The target was an OmpR/PhoB-type domain-containing protein from Erwinia persicina.

Target sequence: MLFKEEWRSKSLESEEKGMYLINDKVLFIPKERVLVNYSLKSNRKQNIIKLRKTASRLLYLLLTKFEEDFVSADYILYEVWDSYGLSSSEQALRRSINRVNTILREMDVDDNAIVKVDRKGYKINNVKKIFPCVLCELYAKCKAL

Starting binder sequence: SKEKMKQLLKFAMEAFEELKRQGQLNDVNAEEFRNNLLKLMSTPDEDMDQVVIDYLQSLNEKGVPPEQLAIVAQMFMIAKSTIERIRAQQ

Predicted structure:
């Protein structure tokens, strides 16, 4: 029985992922790689922004570890770049952090949500995890249409 | 593809009713949810984001808690993605 291999494939695509609320303003939906801010009433161009795959993985990794003091730069480089066969660098990490912070500021998240922790790594602040539940079946049924 | 749209509506309403039965969507009106989903299904791809945001904003203005808004948002983003895929199959 290949539970570990099957589990890994299931975890990446079918396992229900939590949703995260950033600064009580921006919802991140990992399965759709989207950020949603439903409280913006200005004439901003987009209340919904879809992230590139690498940026989405970076944000999701930090969100899943929001309770930790920091996530090390080496761990981020491995999990977001190396494990996906991408070339990694500290510069690529810094650029991706800056891009995600810029997107979040454009969605009215004050200051940088993701902060550098003194030569240790990065952390994201003001996060709540939202557990619905029960949308894996809906997703699976809809994907079959 | 009218048949696939009917199935999408059926699946979404079944999930909605189950979540409501579990107490996870108590403040979300079922008829309003259904009507907005039908509106989404009749909206061109380029305008669907605005339909989703308008509905979520209306729920937010009524005081629907953030956890329920997140669930509705996820359901509507699943629906939007599915509609786009169904339409692309033609």
């Amino acid at each position: 029985m290949l539970f570990k291999e099957e589990w890994r494939s299931k975890s990446l695509e079918s396992e229900e992922k939590g949703m995260y609320l950033i600064n009580d303003k921006v919802l991140f939906i990992p399965k759709e790689r989207v950020l949603v801010n439903y409280s913006l009433k200005s004439n901003r161009k987009q209340n919904i922004i879809k992230l590139r795959k690498t940026a989405s993985r970076l944000l999701y990794l930090l969100l899943t570890k929001f309770e930790e003091d920091f996530v090390s730069a080496d761990y981020i480089l491995y999990e977001v770049w190396d494990s996906y066969g991408l070339s990694s660098s500290e510069q690529a990490l810094r650029r991706s952090i800056n891009r995600v912070n810029t997107i979040l500021r454009e969605m009215d998240v004050d200051d940088n949500a993701i902060v550098k922790v003194d030569r240790k790594g990065y952390k994201i602040n003001n996060v709540k995890k939202i557990f619905p539940c029960v949308l894996c079946e809906l997703y699976a049924k809809c994907k079959a249409l | 593809s009218k048949e696939k749209m009917k199935q999408l509506l059926k699946f979404a309403m079944e999930a909605f009713e189950e979540l409501k039965r579990q107490g996870q969507l108590n403040d979300v009106n079922a008829e309003e949810f259904r009507n907005n989903l039908l509106k989404l299904m009749s909206t061109p791809d380029e305008d669907m984001d605005q339909v989703v945001i308008d509905y979520l904003q209306s729920l937010n203005e009524k005081g629907v808690p953030p956890e329920q808004l997140a669930i509705v948002a996820q359901m509507f983003m699943i629906a939007k993605s599915t509609i786009e895929r169904i339409r692309a199959q033609q």

All structures and effects described here came from computational prediction, and none was confirmed by experiment.

Step 1 introduced I53S and N60F into helix 3 of the binder, and predicted affinity was essentially unchanged. I53 had rested against target N47 and I48, whereas the smaller, polar serine hydrogen-bonded to N47. F60 kept the contact with target Y38 and added S39. The new interactions may have offset the lost packing. The starting design remained the baseline, the best design so far and the parent of the next step.

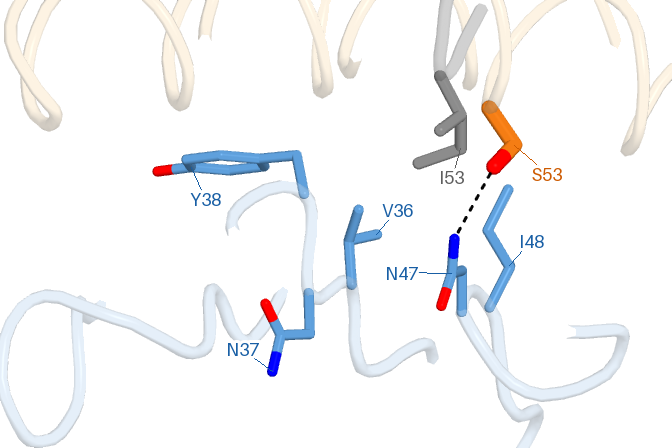
I53S near target Y38, N47 and I48, with the old side chain in gray, the new one in orange and target residues in blue. Dashes in these pictures mark polar contacts in a single prediction; only those that persist from model to model count as bonds in the text.

Step 2 combined F11Q and A15M in helix 1 with D49H in helix 3, and computed binding held level. Q11 still met target K141 but lost L145, while the longer M15 reached beyond L138 to L135 and E137. H49 only grazed the target, and binder E14 lost its salt bridge to K141. Gains and losses appeared to balance, and the baseline stood.

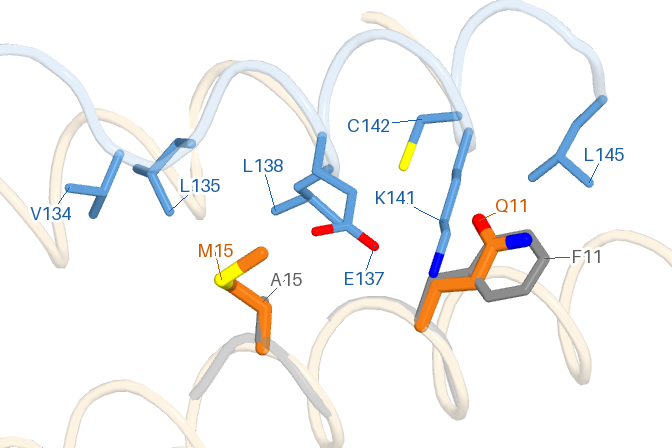
F11Q and A15M with target L135, E137, L138, K141 and L145.

In step 3, A70W, I71F and S81H, all in helix 4, weakened predicted binding and were discarded. A70 had touched only target L27. W70 also reached M19, I130, P132 and L135, and F71 spread over part of that patch, while H81 made no consistent contact. In helix 3, however, Q57 lost its hydrogen bond to the target L40 backbone and E61 its salt bridge to target K41. The bulky rings may have shifted the binder enough to outweigh their added contacts.

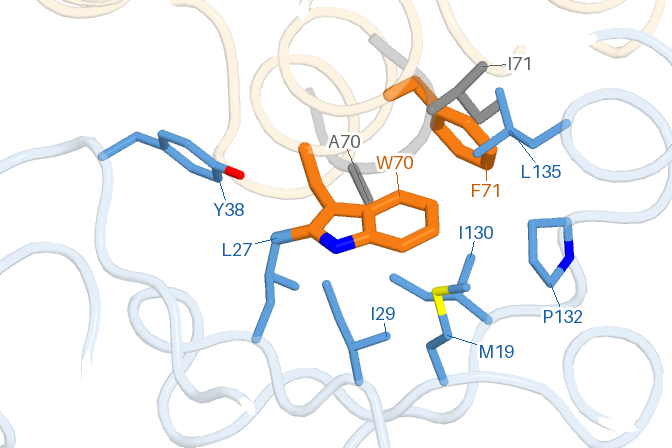
A70W and I71F with target M19, L27, I130, P132 and L135.

Step 4, L69M with R85Y in helix 4, had no clear effect on predicted affinity and was not kept. Methionine lay against target Y38 as leucine had. R85 had hydrogen-bonded to the target C142 backbone and touched K143, whereas tyrosine merely brushed L145. Those arginine contacts therefore seemed dispensable in this setting.

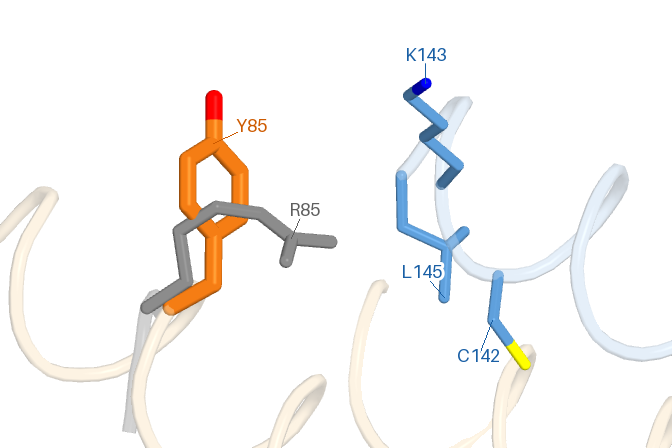
R85Y beside target C142, K143 and L145.

Computed binding also stayed about the same with V52A and L69A in step 5. Shortening V52 in helix 3 removed its contact with target I48, but A69 still reached Y38. Neither larger side chain appeared essential, and the baseline was retained.

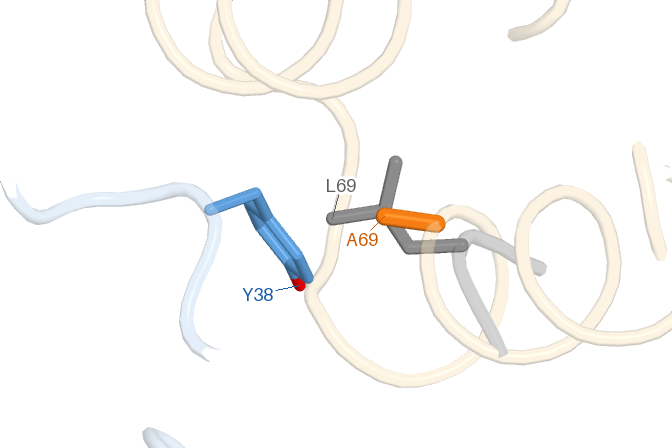
L69A beside target Y38.

Step 6 tested A70F and S81K, and predicted affinity decreased. F70 extended from target L27 to L21, Y38 and I130, and K81 formed a salt bridge with target E32. Meanwhile, the binder lost the E61 bridge to target K41 and the M77 contact with target I48. As in step 3, a ring at position 70 may have been too large, although position 81 changed both times. The pair was rejected.

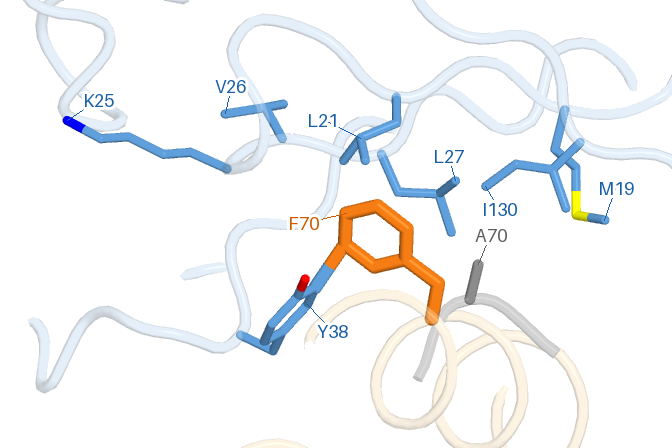
A70F among target L21, L27, Y38 and I130.

With F11Q, Q22E and M75L in step 7, predicted binding was comparable to the baseline, which stayed in place. Q11 again gave up target L145, and position 22 in helix 1 remained at the margin of target V134. L75 in helix 4 held target L135 but not L138. The neutral result suggested that the aromatic ring at position 11 was not critical.

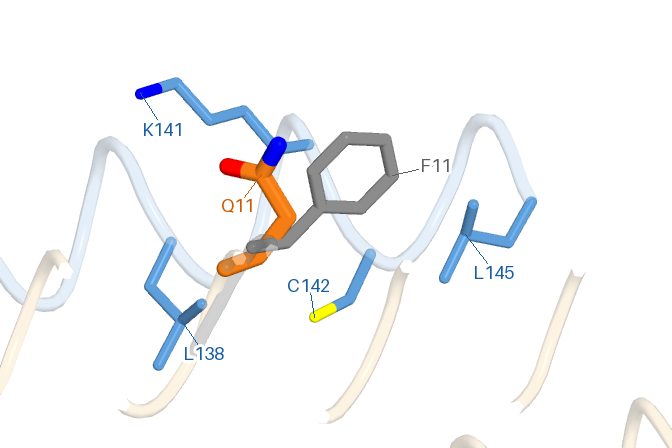
F11Q with target L138, K141, C142 and L145.

Step 8 paired I53G with Q74H and left predicted affinity much as it was. Glycine, lacking a side chain, made only faint contact with target S42 and N47. H74 in helix 4 met the same hydrophobic target residues as glutamine, M19, I29 and L135, so the small polar ring seemed to add little. Neither substitution was carried forward.

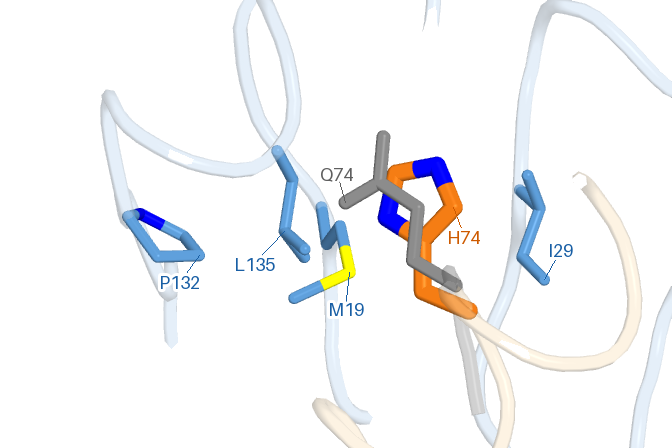
Q74H with target M19, I29, P132 and L135.

In step 9, I71M and M75L produced no appreciable shift in computed binding and were set aside. Position 71 exchanged target P132 for I130, and L75 this time retained both L135 and L138. Each substitution preserved hydrophobic character, which probably suited this nonpolar surface about equally well.

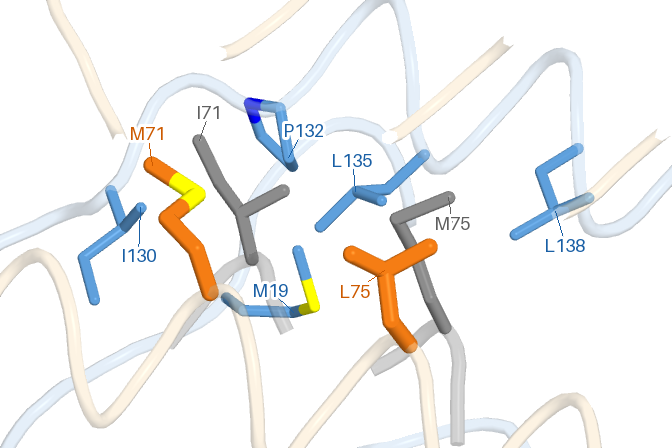
I71M and M75L with target I130, P132, L135 and L138.

Predicted affinity was likewise steady after A12L and I53V in step 10. Leucine in helix 1 turned a marginal contact with target L138 into direct packing, and valine, branched like isoleucine, preserved the contacts with N47 and I48. The added packing brought no evident benefit, so the baseline did not change.

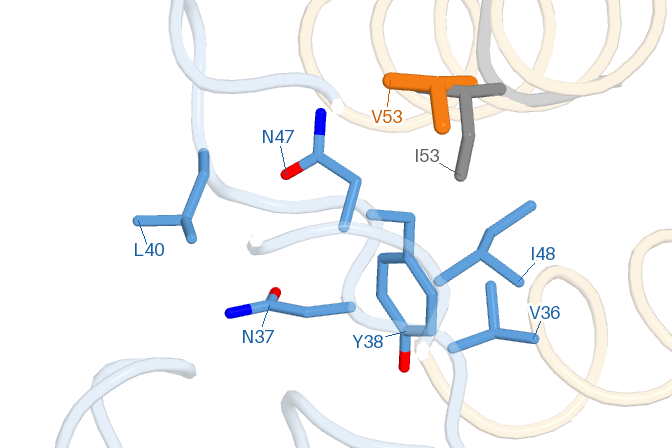
I53V near target Y38, N47 and I48.

Step 11 made F11L and N60R, which neither raised nor lowered predicted affinity noticeably. Leucine reproduced the phenylalanine contacts with target K141 and L145, while position 60 moved from Y38 to S39. Binder E14 again lost its bridge to target K141 without an apparent net cost. The substitutions were not adopted.

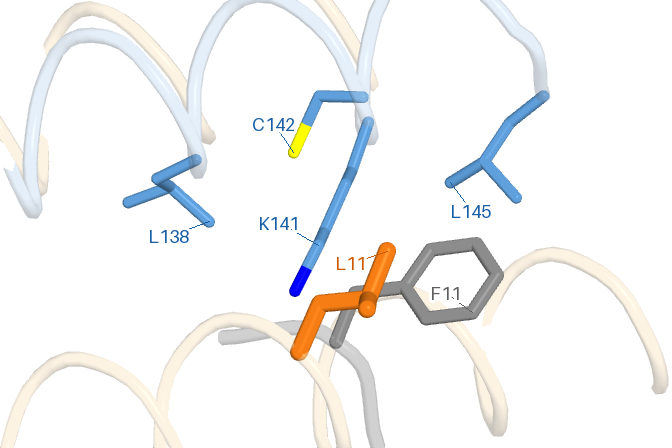
F11L with target L138, K141, C142 and L145.

Step 12 introduced L56Y, N60Y and Q74W, and predicted affinity increased. W74 kept the glutamine contacts with target M19, I29 and L135 and added G18 and P132, plausibly because its broad indole ring covered more of the hydrophobic patch. In helix 3, Y56 touched target S39 as well as Y38, whereas Y60 had no persistent partner. Binder V52 and I53 gained contact with Y38, while D49 and I53 left target I48 and the E61 salt bridge disappeared. W74 and Y56 were the likelier contributors, but neither was tested alone. This design became the baseline.

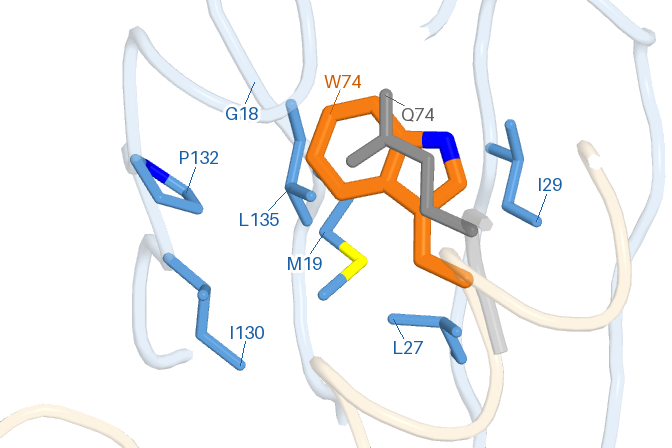
Q74W with target G18, M19, I29, P132 and L135.

Computed binding went down in step 13, with L8I and Q57F. Position 8 in helix 1 was peripheral both before and after. Q57 had hydrogen-bonded to the backbone of target Y38 and S39, and phenylalanine could only lean against S39 and K41. Loss of those bonds to the target loop was a plausible cause, and the step 12 baseline was kept.

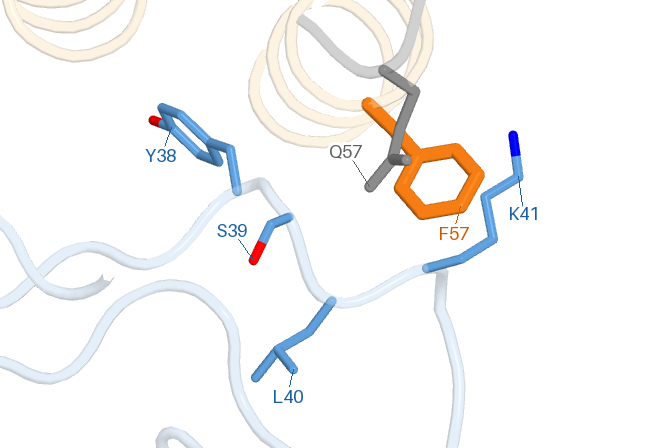
Q57F beside target Y38, S39, L40 and K41.

In step 14, A15Y, E18N and Q57L made predicted binding far weaker, and the design was dropped. In the baseline, A15 and E18 of helix 1 sat against target L138 and V134, respectively. The variant could not be placed reliably on the target, so its contacts offered no explanation. Tyrosine may have crowded L138 even though the flexible methionine had been tolerated, and leucine could not have supplied the side-chain hydrogen bonds of Q57.

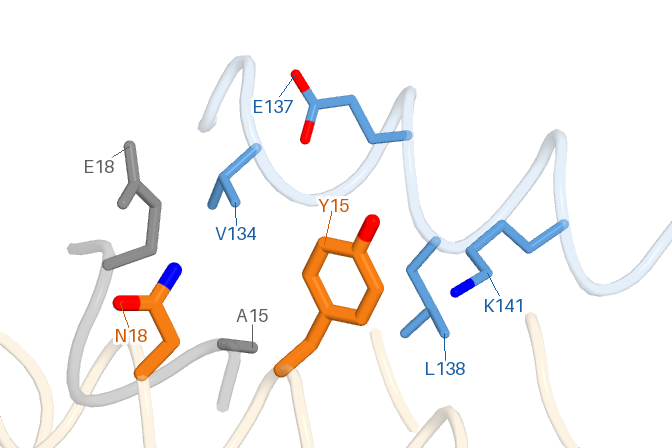
A15Y and E18N with target V134, E137, L138 and K141.

Predicted affinity was lower with E18L and I53M in step 15. L18 touched target V134 just as glutamate had. M53 kept target N47 but traded Y38 for I48, and binder V52 and A73 also lost Y38, while Y56 lost S39. Despite some new contacts, including a backbone hydrogen bond from binder P66 to Y38, looser packing around this tyrosine may have been costly. Both substitutions were rejected.

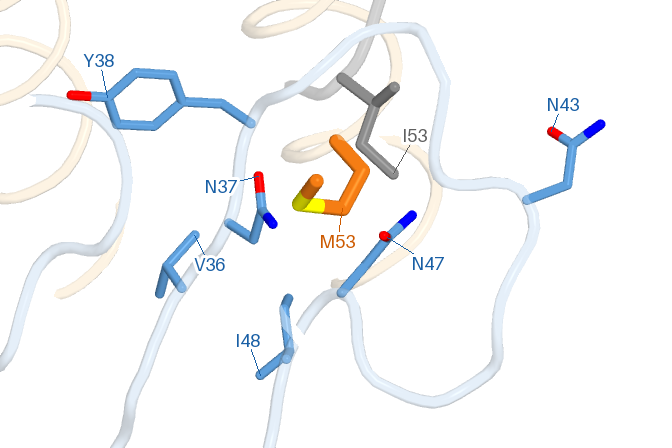
I53M near target Y38, N47 and I48.

Step 16, E67Y with W74T in helix 4, was expected to reduce affinity and was not retained. Y67 touched target I130 but gave up the glutamate's salt bridge to K128. The small threonine kept target M19 and L135 and lost G18, I29 and P132. This agreed with a benefit from tryptophan at position 74, although the lost salt bridge could also have contributed.

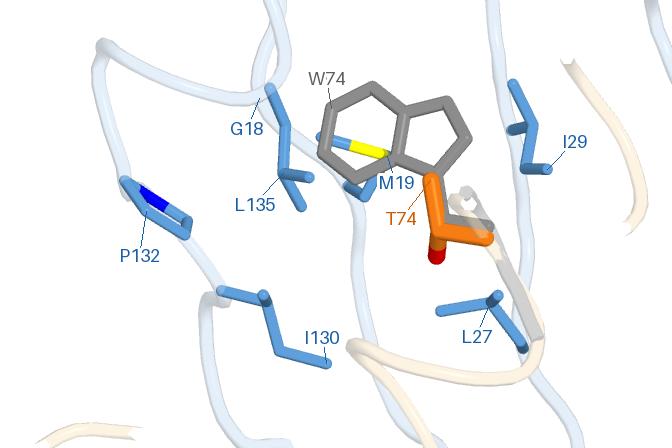
W74T with target G18, M19, I29, P132 and L135.

Step 17 introduced K4R and Y60A, and predicted binding was stronger. R4 in helix 1 lay against target L145 as lysine had, and neither tyrosine nor alanine at position 60 engaged the target consistently. Elsewhere, binder E67 gained packing against target K128, and M77 against target V36. The contacts at the substituted positions did not explain the gain, but the result suggested that Y60 had been unnecessary. Both substitutions were kept.

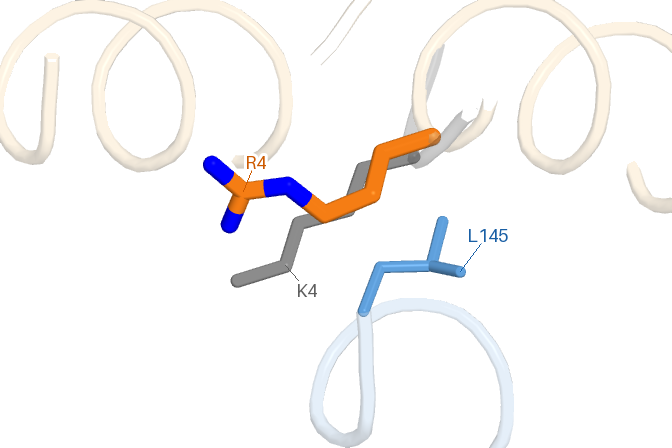
K4R beside target L145.

The step 17 design was the best overall, with a confidently modelled interface and far higher predicted affinity than the starting binder. It differed from the start by K4R, L56Y, N60A and Q74W.

Final binder sequence: SKERMKQLLKFAMEAFEELKRQGQLNDVNAEEFRNNLLKLMSTPDEDMDQVVIDYYQSLAEKGVPPEQLAIVAWMFMIAKSTIERIRAQQ

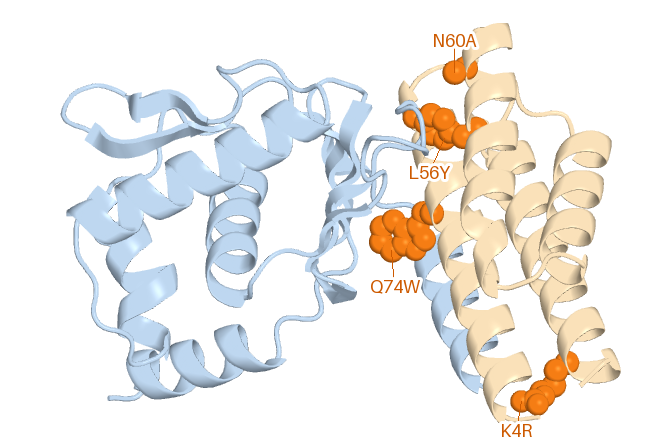
The final complex, with the target in pale blue, the binder in pale orange and the side chains that differ from the start as orange spheres.

Taken together, the predictions favored a large aromatic residue at binder position 74, over target M19, I29 and L135. Hydrophobic I71, M75, M77 and I78 surrounded it and extended the interface to target V36, L138, Y139 and C142, although these were varied only conservatively or not at all. Around target Y38 and S39, the favored arrangement combined packing from V52, I53, Y56 and A73 with hydrogen bonds from Q57 to the target backbone. An acidic residue at position 67 complemented target K128, and helix 1 covered target V134, L138 and L145. Positions 11, 60 and 69 tolerated varied side chains.

The predictions disfavored designs with aromatic residues at positions 15 or 70, hydrophobic replacements for Q57, methionine at 53, or a small residue at 74 together with loss of E67. Each of these came with other substitutions, so the individual assignments remained inferences. Added contacts alone did not raise predicted affinity, and bulk appeared to help only where the target had room for it.